Designing a minibinder against the molybdopterin synthase sulfur carrier subunit

An arginine on one strand of the molybdopterin synthase sulfur carrier subunit offers a binder both a positive charge and a long side chain to lean on. Around it, this target presents two phenylalanines, several aliphatic residues and a glycine-rich tail.

The target sequence is MTTIRVVLPAPLRTMVGLEREVDVTVQGEVTQRAVLDVLEREYPALLGTIRGRADGRRRAFIRFFACEEDLSHEDPDAPLPEAVVAGREPYIVLGAMAGG

The starting binder, 86 residues long, is SLKKVKIKATLTDEDGNEYELEQIATIDEDGGVVLFKKELTSKNGKKIENAVIDIDVKEGKAELLNRDTQEFIDLTVTIKELIELN

Backbone model:
Amino acid sequence: MTTIRVVLPAPLRTMVGLEREVDVTVQGEVTQRAVLDVLEREYPALLGTIRGRADGRRRAFIRFFACEEDLSHEDPDAPLPEAVVAGREPYIVLGAMAGG
Amino acid sequence: SLKKVKIKATLTDEDGNEYELEQIATIDEDGGVVLFKKELTSKNGKKIENAVIDIDVKEGKAELLNRDTQEFIDLTVTIKELIELN
């Protein structure tokens, strides 16, 4: 089990009652998909705000970032950077400016 | 599809602080650009460190995440140059 620090955009923090980052615990391989799957399971109000409900694809105005890199266009099943897995860096979801 | 671009822009916060950007970036088909800046200094000398900047070129808007405080700052974007590179 791996604990991942997740930073959400301000409107999404409000939807789930958070002020800062949230911890997400992933079993098995730590990928963007795995983190988002757990996040949406723990916070169902987020369903459809980050990924489309029907296709599971990143919504156009949503961006993913970690370790000084834009991960938005990376394979969602690729392992996350070691620093994220170790808890030294957060996984960041962006897109508050477009709503959602 | 992703494009490699040279972007030159002024980012302005709600207090009127202006931050200049000039760099190579990747822009997606929706006009999105995400950048990391170890340090960003306004013309007035206001400094923001450890910043992630999410730019919507089509809307002329951006948000800056201060990674130390986890606070977002809304920015207006004035594009000076946006040149597609090969």
């Amino acid at each position: 089990m791996t604990t991942i620090r997740v930073v959400l955009p301000a409107p999404l923090r409000t939807m789930v009652g958070l002020e800062r980052e949230v911890d997400v615990t992933v079993q098995g391989e730590v990928t963007q998909r795995a983190v988002l799957d757990v996040l949406e399971r723990e916070y169902p109000a987020l369903l459809g705000t980050i990924r489309g409900r029907a296709d599971g694809r990143r919504r156009a105005f949503i961006r993913f970032f970690a370790c000084e890199e834009d991960l938005s266009h990376e394979d969602p099943d690729a392992p996350l950077p070691e620093a994220v897995v170790a808890g030294r860096e957060p996984y960041i979801v962006l897109g508050a400016m477009a709503g959602g | 599809s992703l494009k490699k671009v040279k972007i030159k822009a002024t980012l302005t916060d709600e207090d009127g602080n202006e931050y200049e950007l000039e760099q190579i970036a990747t822009i997606d088909e929706d006009g999105g650009v995400v950048l990391f800046k170890k340090e960003l200094t306004s013309k007035n000398g206001k400094k923001i460190e450890n910043a992630v900047i999410d730019i919507d070129v089509k809307e002329g808007k951006a948000e800056l995440l201060n990674r130390d405080t986890q606070e977002f700052i809304d920015l207006t974007v004035t594009i000076k140059e946006l040149i597609e590179l090969n």

None of these binders has been made or assayed, so all structures and outcomes are predictions.

At the start, that arginine, target R63, forms a salt bridge with binder D28. Binder V34, F36 and V52 gather around target F65, while binder Q70 and F72 meet the target's N-terminal region. Each step makes replacements in the current lead, the best design so far, and they carry forward only if the variant ranks better.

Step 1 is R67->K/Q70->S. Binder R67, in a loop, pairs with target E89 and touches I92, while Q70, on strand 7, hydrogen bonds to target E21 and, through its backbone, R13. The variant ranks better and becomes the current lead. K67 keeps both partners. S70 keeps the backbone bond but trades target E21 for R20. Lysine evidently suffices for the salt bridge, though the contacts do not explain the gain.

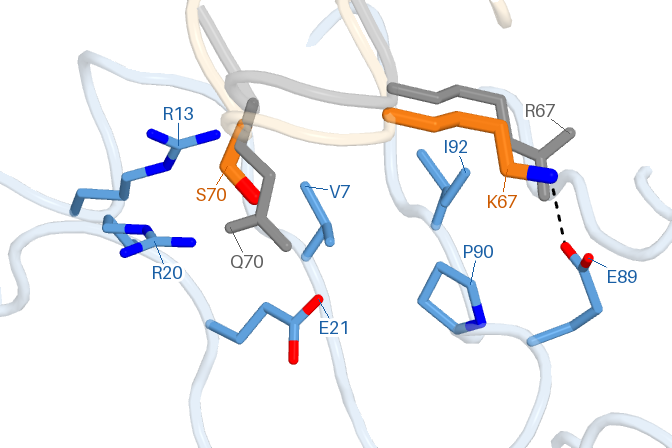
R67->K/Q70->S near target R13, R20, E21 and E89, with old side chains gray, new ones orange and target residues blue. Here and below, any dashes link polar atoms that lie close in one sampled model; the discussion ignores those that don't recur across predictions.

Step 2 makes G32->M/F72->E. G32, on strand 3, only grazes target R63, whereas F72, on strand 7, rests against target P9, R13 and L94. This pair ranks worse. M32 reaches target F61, and E72 forms a salt bridge with target R13 and a hydrogen bond to the A10 backbone. These polar bonds probably cannot repay the loss of the ring's nonpolar packing.

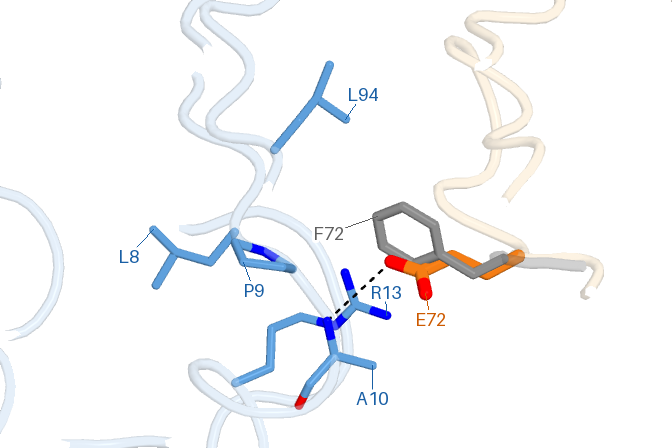
F72->E beside target P9, A10, R13 and L94.

Step 3, V34->I/F72->V, changes the same ring along with V34, which lies on strand 3 against target R63, F65, D70 and L94. The result is far worse. No reliable complex emerges, so there are no new contacts to read. Crowding at position 34 and a cavity at 72 are both plausible causes.

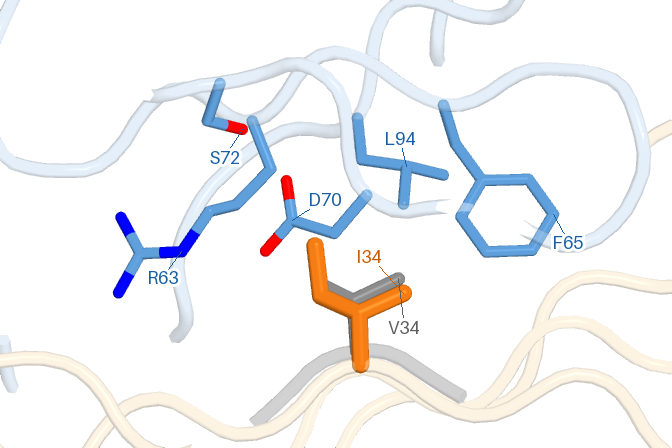
V34->I with target R63, F65, D70 and L94.

In step 4, D54->Y/K67->A replaces a strand 5 aspartate that touches target L94 and the lysine paired with target E89. The design ranks worse. Y54 spreads across target F61, R63, L94, G95 and M97, but A67 makes no lasting contact. Losing the lysine's salt bridge and packing may outweigh whatever the tyrosine adds.

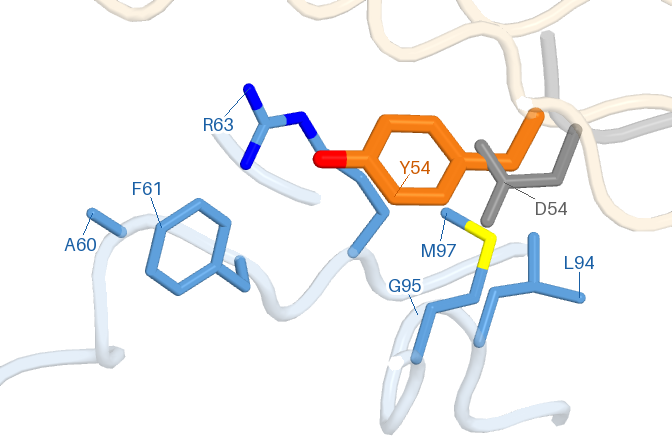
D54->Y among target F61, R63, L94, G95 and M97.

Step 5 tries D30->T/S70->W. Loop residue D30 touches target F61, and S70 sits by target R13 and R20. The ranking is far worse. T30 hydrogen bonds to target R63, and W70 touches target V7, R20, E21 and P90, but the backbone bond to R13 is gone. The bulky indole may push this stretch of the binder out of position.

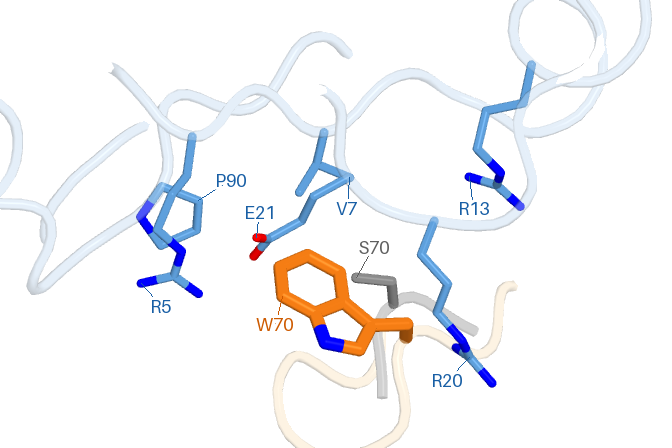
S70->W near target V7, R13, R20, E21 and P90.

Step 6, F36->Y/F72->A, alters two rings: F36, on strand 3 beside target F65 and E68, and F72, beside target P9, R13 and L94. It ranks far worse than the current lead. Y36 keeps the same partners, whereas A72 loses all steady contact, so the missing ring at position 72 is the likelier cause.

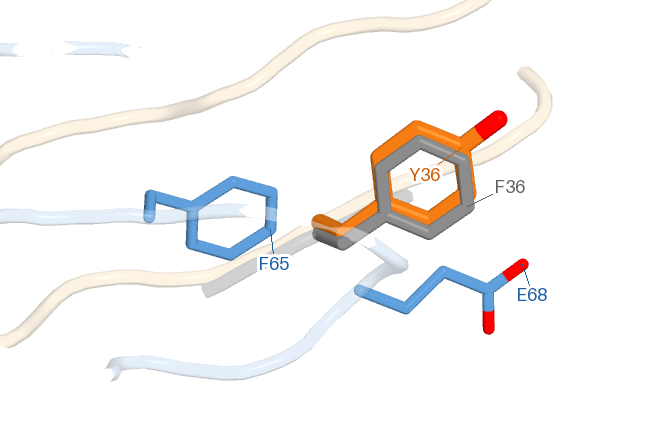
F36->Y next to target F65 and E68.

Step 7 changes two loop residues with D30->P/T69->D. D30 leans on target F61, and T69 just brushes target R20. The variant comes out worse. Neither new residue holds a target contact. Proline may restrict its loop unfavorably, and the added aspartate finds no steady partner for its charge.

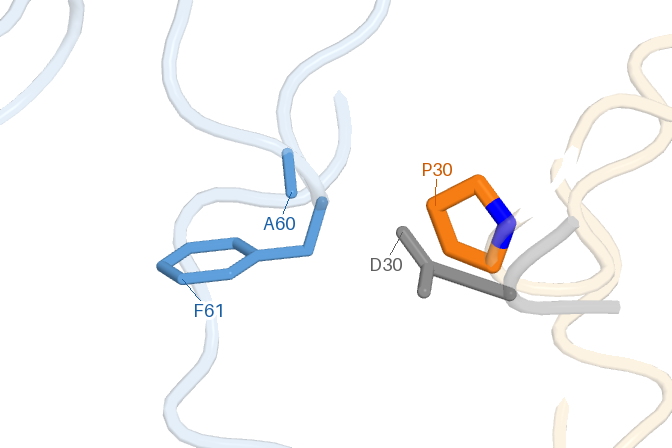
D30->P near target A60 and F61.

Step 8 is L65->F/F72->Y. L65, on strand 6, covers target V7 and I92, and F72 occupies its patch around target P9. Together the replacements rank far worse. F65 of the binder keeps the leucine's partners, and Y72 hydrogen bonds to the target V93 backbone, but binder S70 loses its backbone bond to target R13. Fitting both larger side chains may displace strand 7.

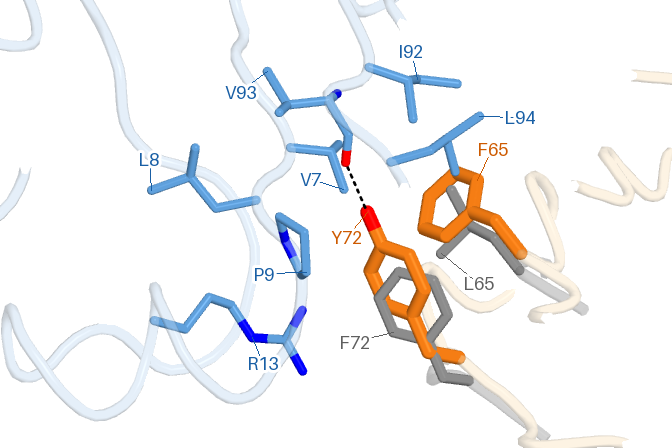
L65->F/F72->Y with target V7, P9, R13, I92 and V93.

Step 9 combines D54->Y/S70->Q. D54 touches only target L94, and S70 contacts target R13 and R20. This design ranks better and takes over as the current lead. Y54 again covers the surface from target F61 to M97, now also hydrogen bonding to R63 and the F61 backbone. The restored Q70 regains its bonds to target E21, and binder D28 and E63 gain bonds to target H73 and G95, respectively. Comparison with step 4 suggests that tyrosine is useful when K67 remains, although the glutamine may share the credit.

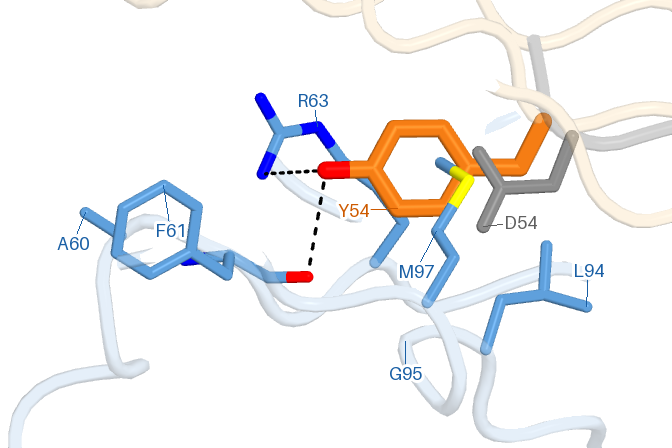
D54->Y beside target F61, R63, L94, G95 and M97.

Step 10 brings L65->E/T69->L/F72->W. L65 lies on target V7 and I92, T69 skims target R20, and F72 meets target L8, P9, R13 and L94. The trio ranks far worse. E65 forms a salt bridge with target R13 but leaves I92, L69 finds no partner, and W72 touches only target P9 and A10. A charge probably suits the aliphatic patch poorly, and tryptophan may be too large to sit as phenylalanine does.

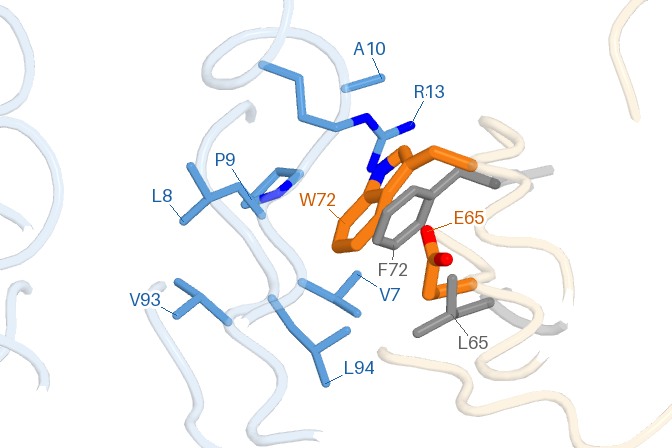
L65->E/F72->W near target V7, P9, A10 and R13.

Step 11 is D28->Q/V34->E/Q70->M. D28, on strand 2, bonds to target R63 and H73, V34 sits against target R63, F65 and D70, and Q70 bonds to target R13 and E21. The outcome is far worse, and the binder cannot be placed with confidence. Likely liabilities include removing the charge opposite target R63, putting an acid near target D70 and losing the amide at binder position 70.

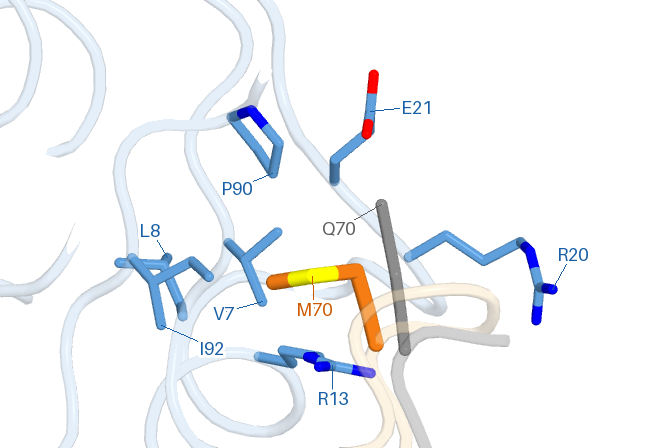
Q70->M, with the variant overlaid on the earlier design's pose, near target V7, R13, R20 and E21.

In step 12, S1->G/E63->Q changes the binder's first residue, which has no steady contact, and a strand 6 glutamate that hydrogen bonds to the backbone of target G95 and A96. It ranks worse. Q63 scarcely reaches target G95, and binder Y54 loses its hydrogen bonds. A looser hold on the target's tail may be responsible in this variant.

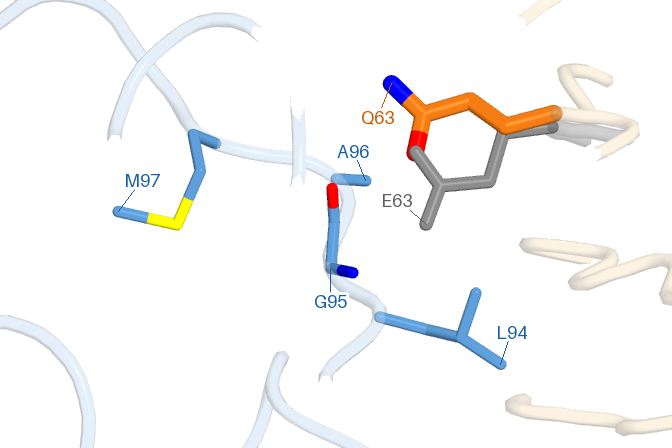
E63->Q alongside target L94, G95, A96 and M97.

Step 13 makes three loop replacements, L2->F/D30->E/K67->I. L2 touches target H73, D30 now only grazes target A60 and R63, and K67 pairs with target E89. The design ranks far worse. F2 stays on target H73 while binder D28 loses it, and E30 meets target A60 and F61. I67 lies against target P90 and I92 but cannot form a salt bridge. The added packing seems a poor exchange for the polar bonds.

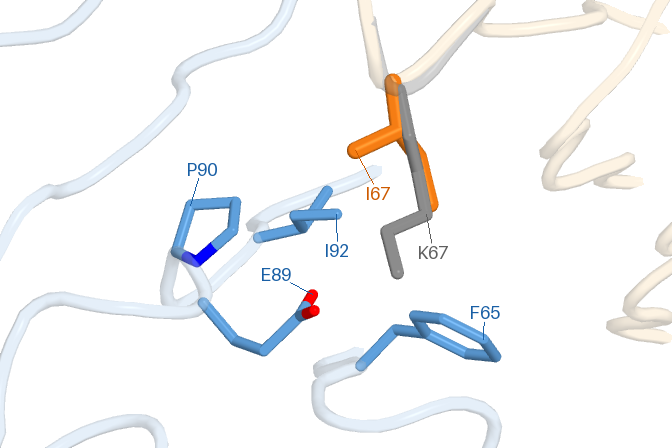
K67->I near target E89, P90 and I92.

Step 14 tries V52->A/Q70->L/F72->Y. V52, on strand 5, touches target F65 and L94, Q70 bonds to target R13 and E21, and F72 adjoins target P9. The ranking is worse. A52 keeps its partners, L70 keeps the backbone bond but loses the bonds to target E21, and Y72 again bonds to target V93. Binder Y54 also loses its hydrogen bonds, and these losses together may exceed any benefit from the new hydroxyl.

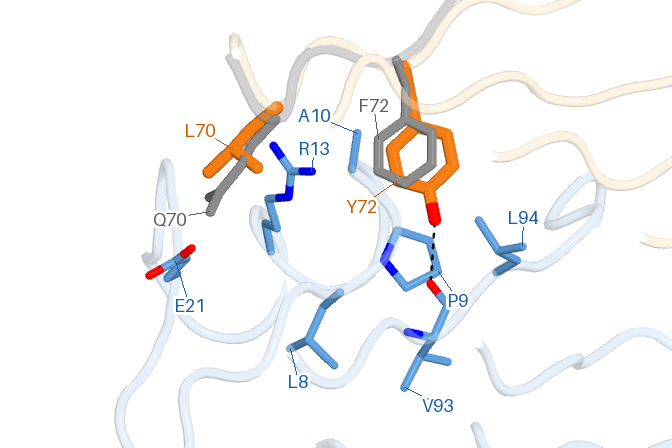
Q70->L/F72->Y with target P9, R13, E21 and V93.

Step 15, D28->N/E63->W/F72->V, replaces the binder's partners for target R63, G95 and P9, respectively. This variant ranks far worse, with no dependable docked structure. Neutralizing an acid, adding bulk by the tail and shrinking the ring could each contribute. It shares V72 with step 3, which casts suspicion on that replacement.

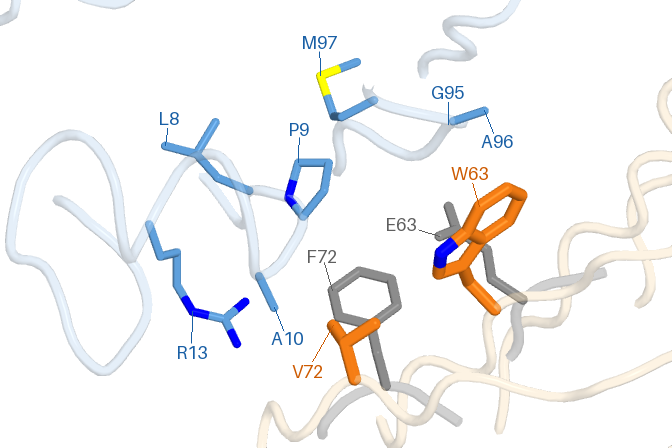
E63->W/F72->V near target P9, R13, G95, A96 and M97.

Step 16 is G31->E/I83->E, on strands 3 and 7, where neither original residue has a steady target contact. The pair ranks worse. The glutamates make no lasting contact either, yet binder Y54 loses its bond to target R63 and binder D56 leaves target M97. The effect may be indirect, since local contacts do not explain it.

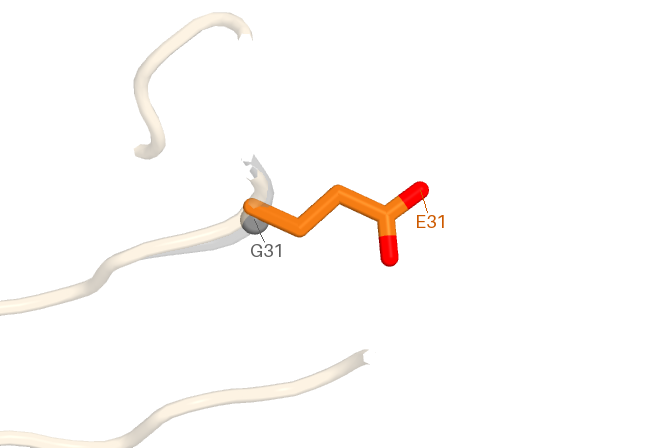
G31->E, with no target residue near enough to be drawn.

Step 17 combines E63->Q/L65->Y/I83->E. E63 bonds to target G95 and A96, L65 covers target V7 and I92, and I83 has no target partner. The combination ranks better and becomes the current lead. Q63 bonds to the target G95 backbone and touches M97, Y65 keeps the leucine's partners, and E83 stays out of contact. Binder Y54 keeps its packing but loses its hydrogen bonds. Because Q63 and E83 each appear earlier in variants that rank worse, Y65 is a plausible source of the gain, perhaps by covering the patch more fully, but no variant isolates it.

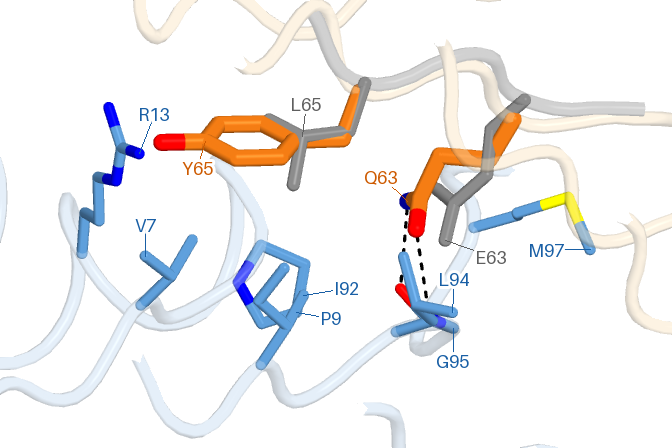
E63->Q/L65->Y beside target V7, I92, G95 and M97.

Step 18 makes D28->N/V34->L. D28 still bonds to target R63 and H73, and V34 still meets target R63, F65 and D70. The result ranks far worse. L34 keeps those neighbors, but N28 gives up both partners for a bond to the target A60 backbone. The lost salt bridge is the likeliest cause, although the larger leucine may also disturb nearby packing.

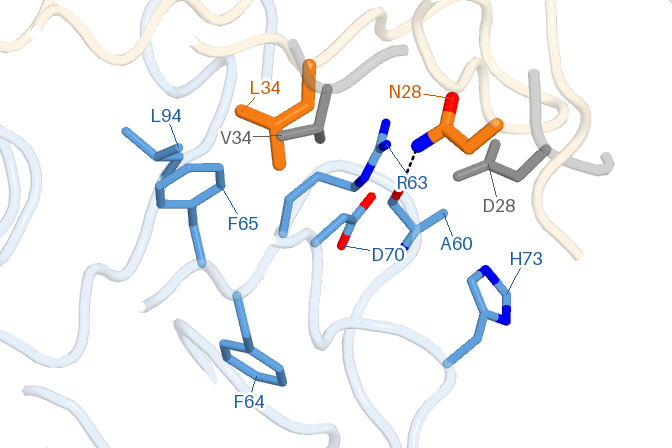
D28->N/V34->L among target A60, R63, F65, D70 and H73.

The best design overall comes from step 17. It carries D54->Y/E63->Q/L65->Y/R67->K/I83->E, with position 70 returned to glutamine. It ranks far better than the start, and its interface is predicted with confidence.

Its sequence is SLKKVKIKATLTDEDGNEYELEQIATIDEDGGVVLFKKELTSKNGKKIENAVIYIDVKEGKAQLYNKDTQEFIDLTVTIKELEELN

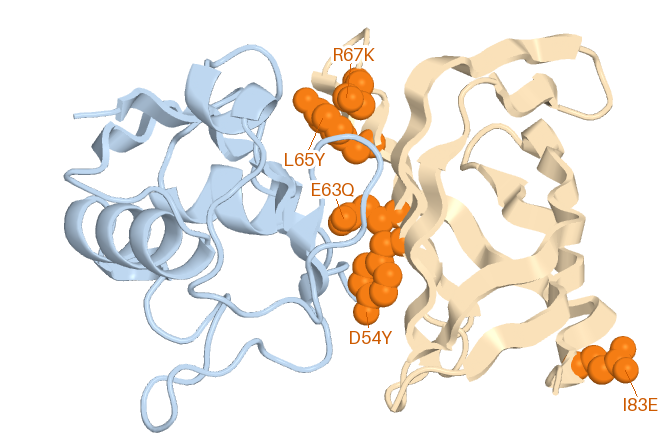
The final complex, with the target pale blue, the binder pale orange and side chains that differ from the start shown as orange spheres.

The predictions favor a binder that covers this target's nonpolar patches and pairs with the charges beside them. Since replacements always come in groups, the preference at each position is an inference. Binder position 28 appears to need an acid facing target R63 and H73, and position 67 a base facing target E89. Position 72 favors phenylalanine against target P9 and its neighbors, as every variant that replaces it ranks worse or far worse. Binder V34, F36 and V52 supply a hydrophobic cluster around target F65.

The best-ranked arrangement adds a tyrosine at binder position 54, spanning target F61, R63 and the start of the tail, and another at 65, over target V7 and I92. A polar side chain at 63 reaches the tail's backbone, and glutamine at 70 lies against target E21, though serine is also tolerated there. The predictions argue against neutralizing either salt bridge, putting acids at binder positions 34, 65 or 72, enlarging V34, shrinking F72, or placing tryptophan at 63, 70 or 72. Here a new contact seldom makes up for an established one that it displaces.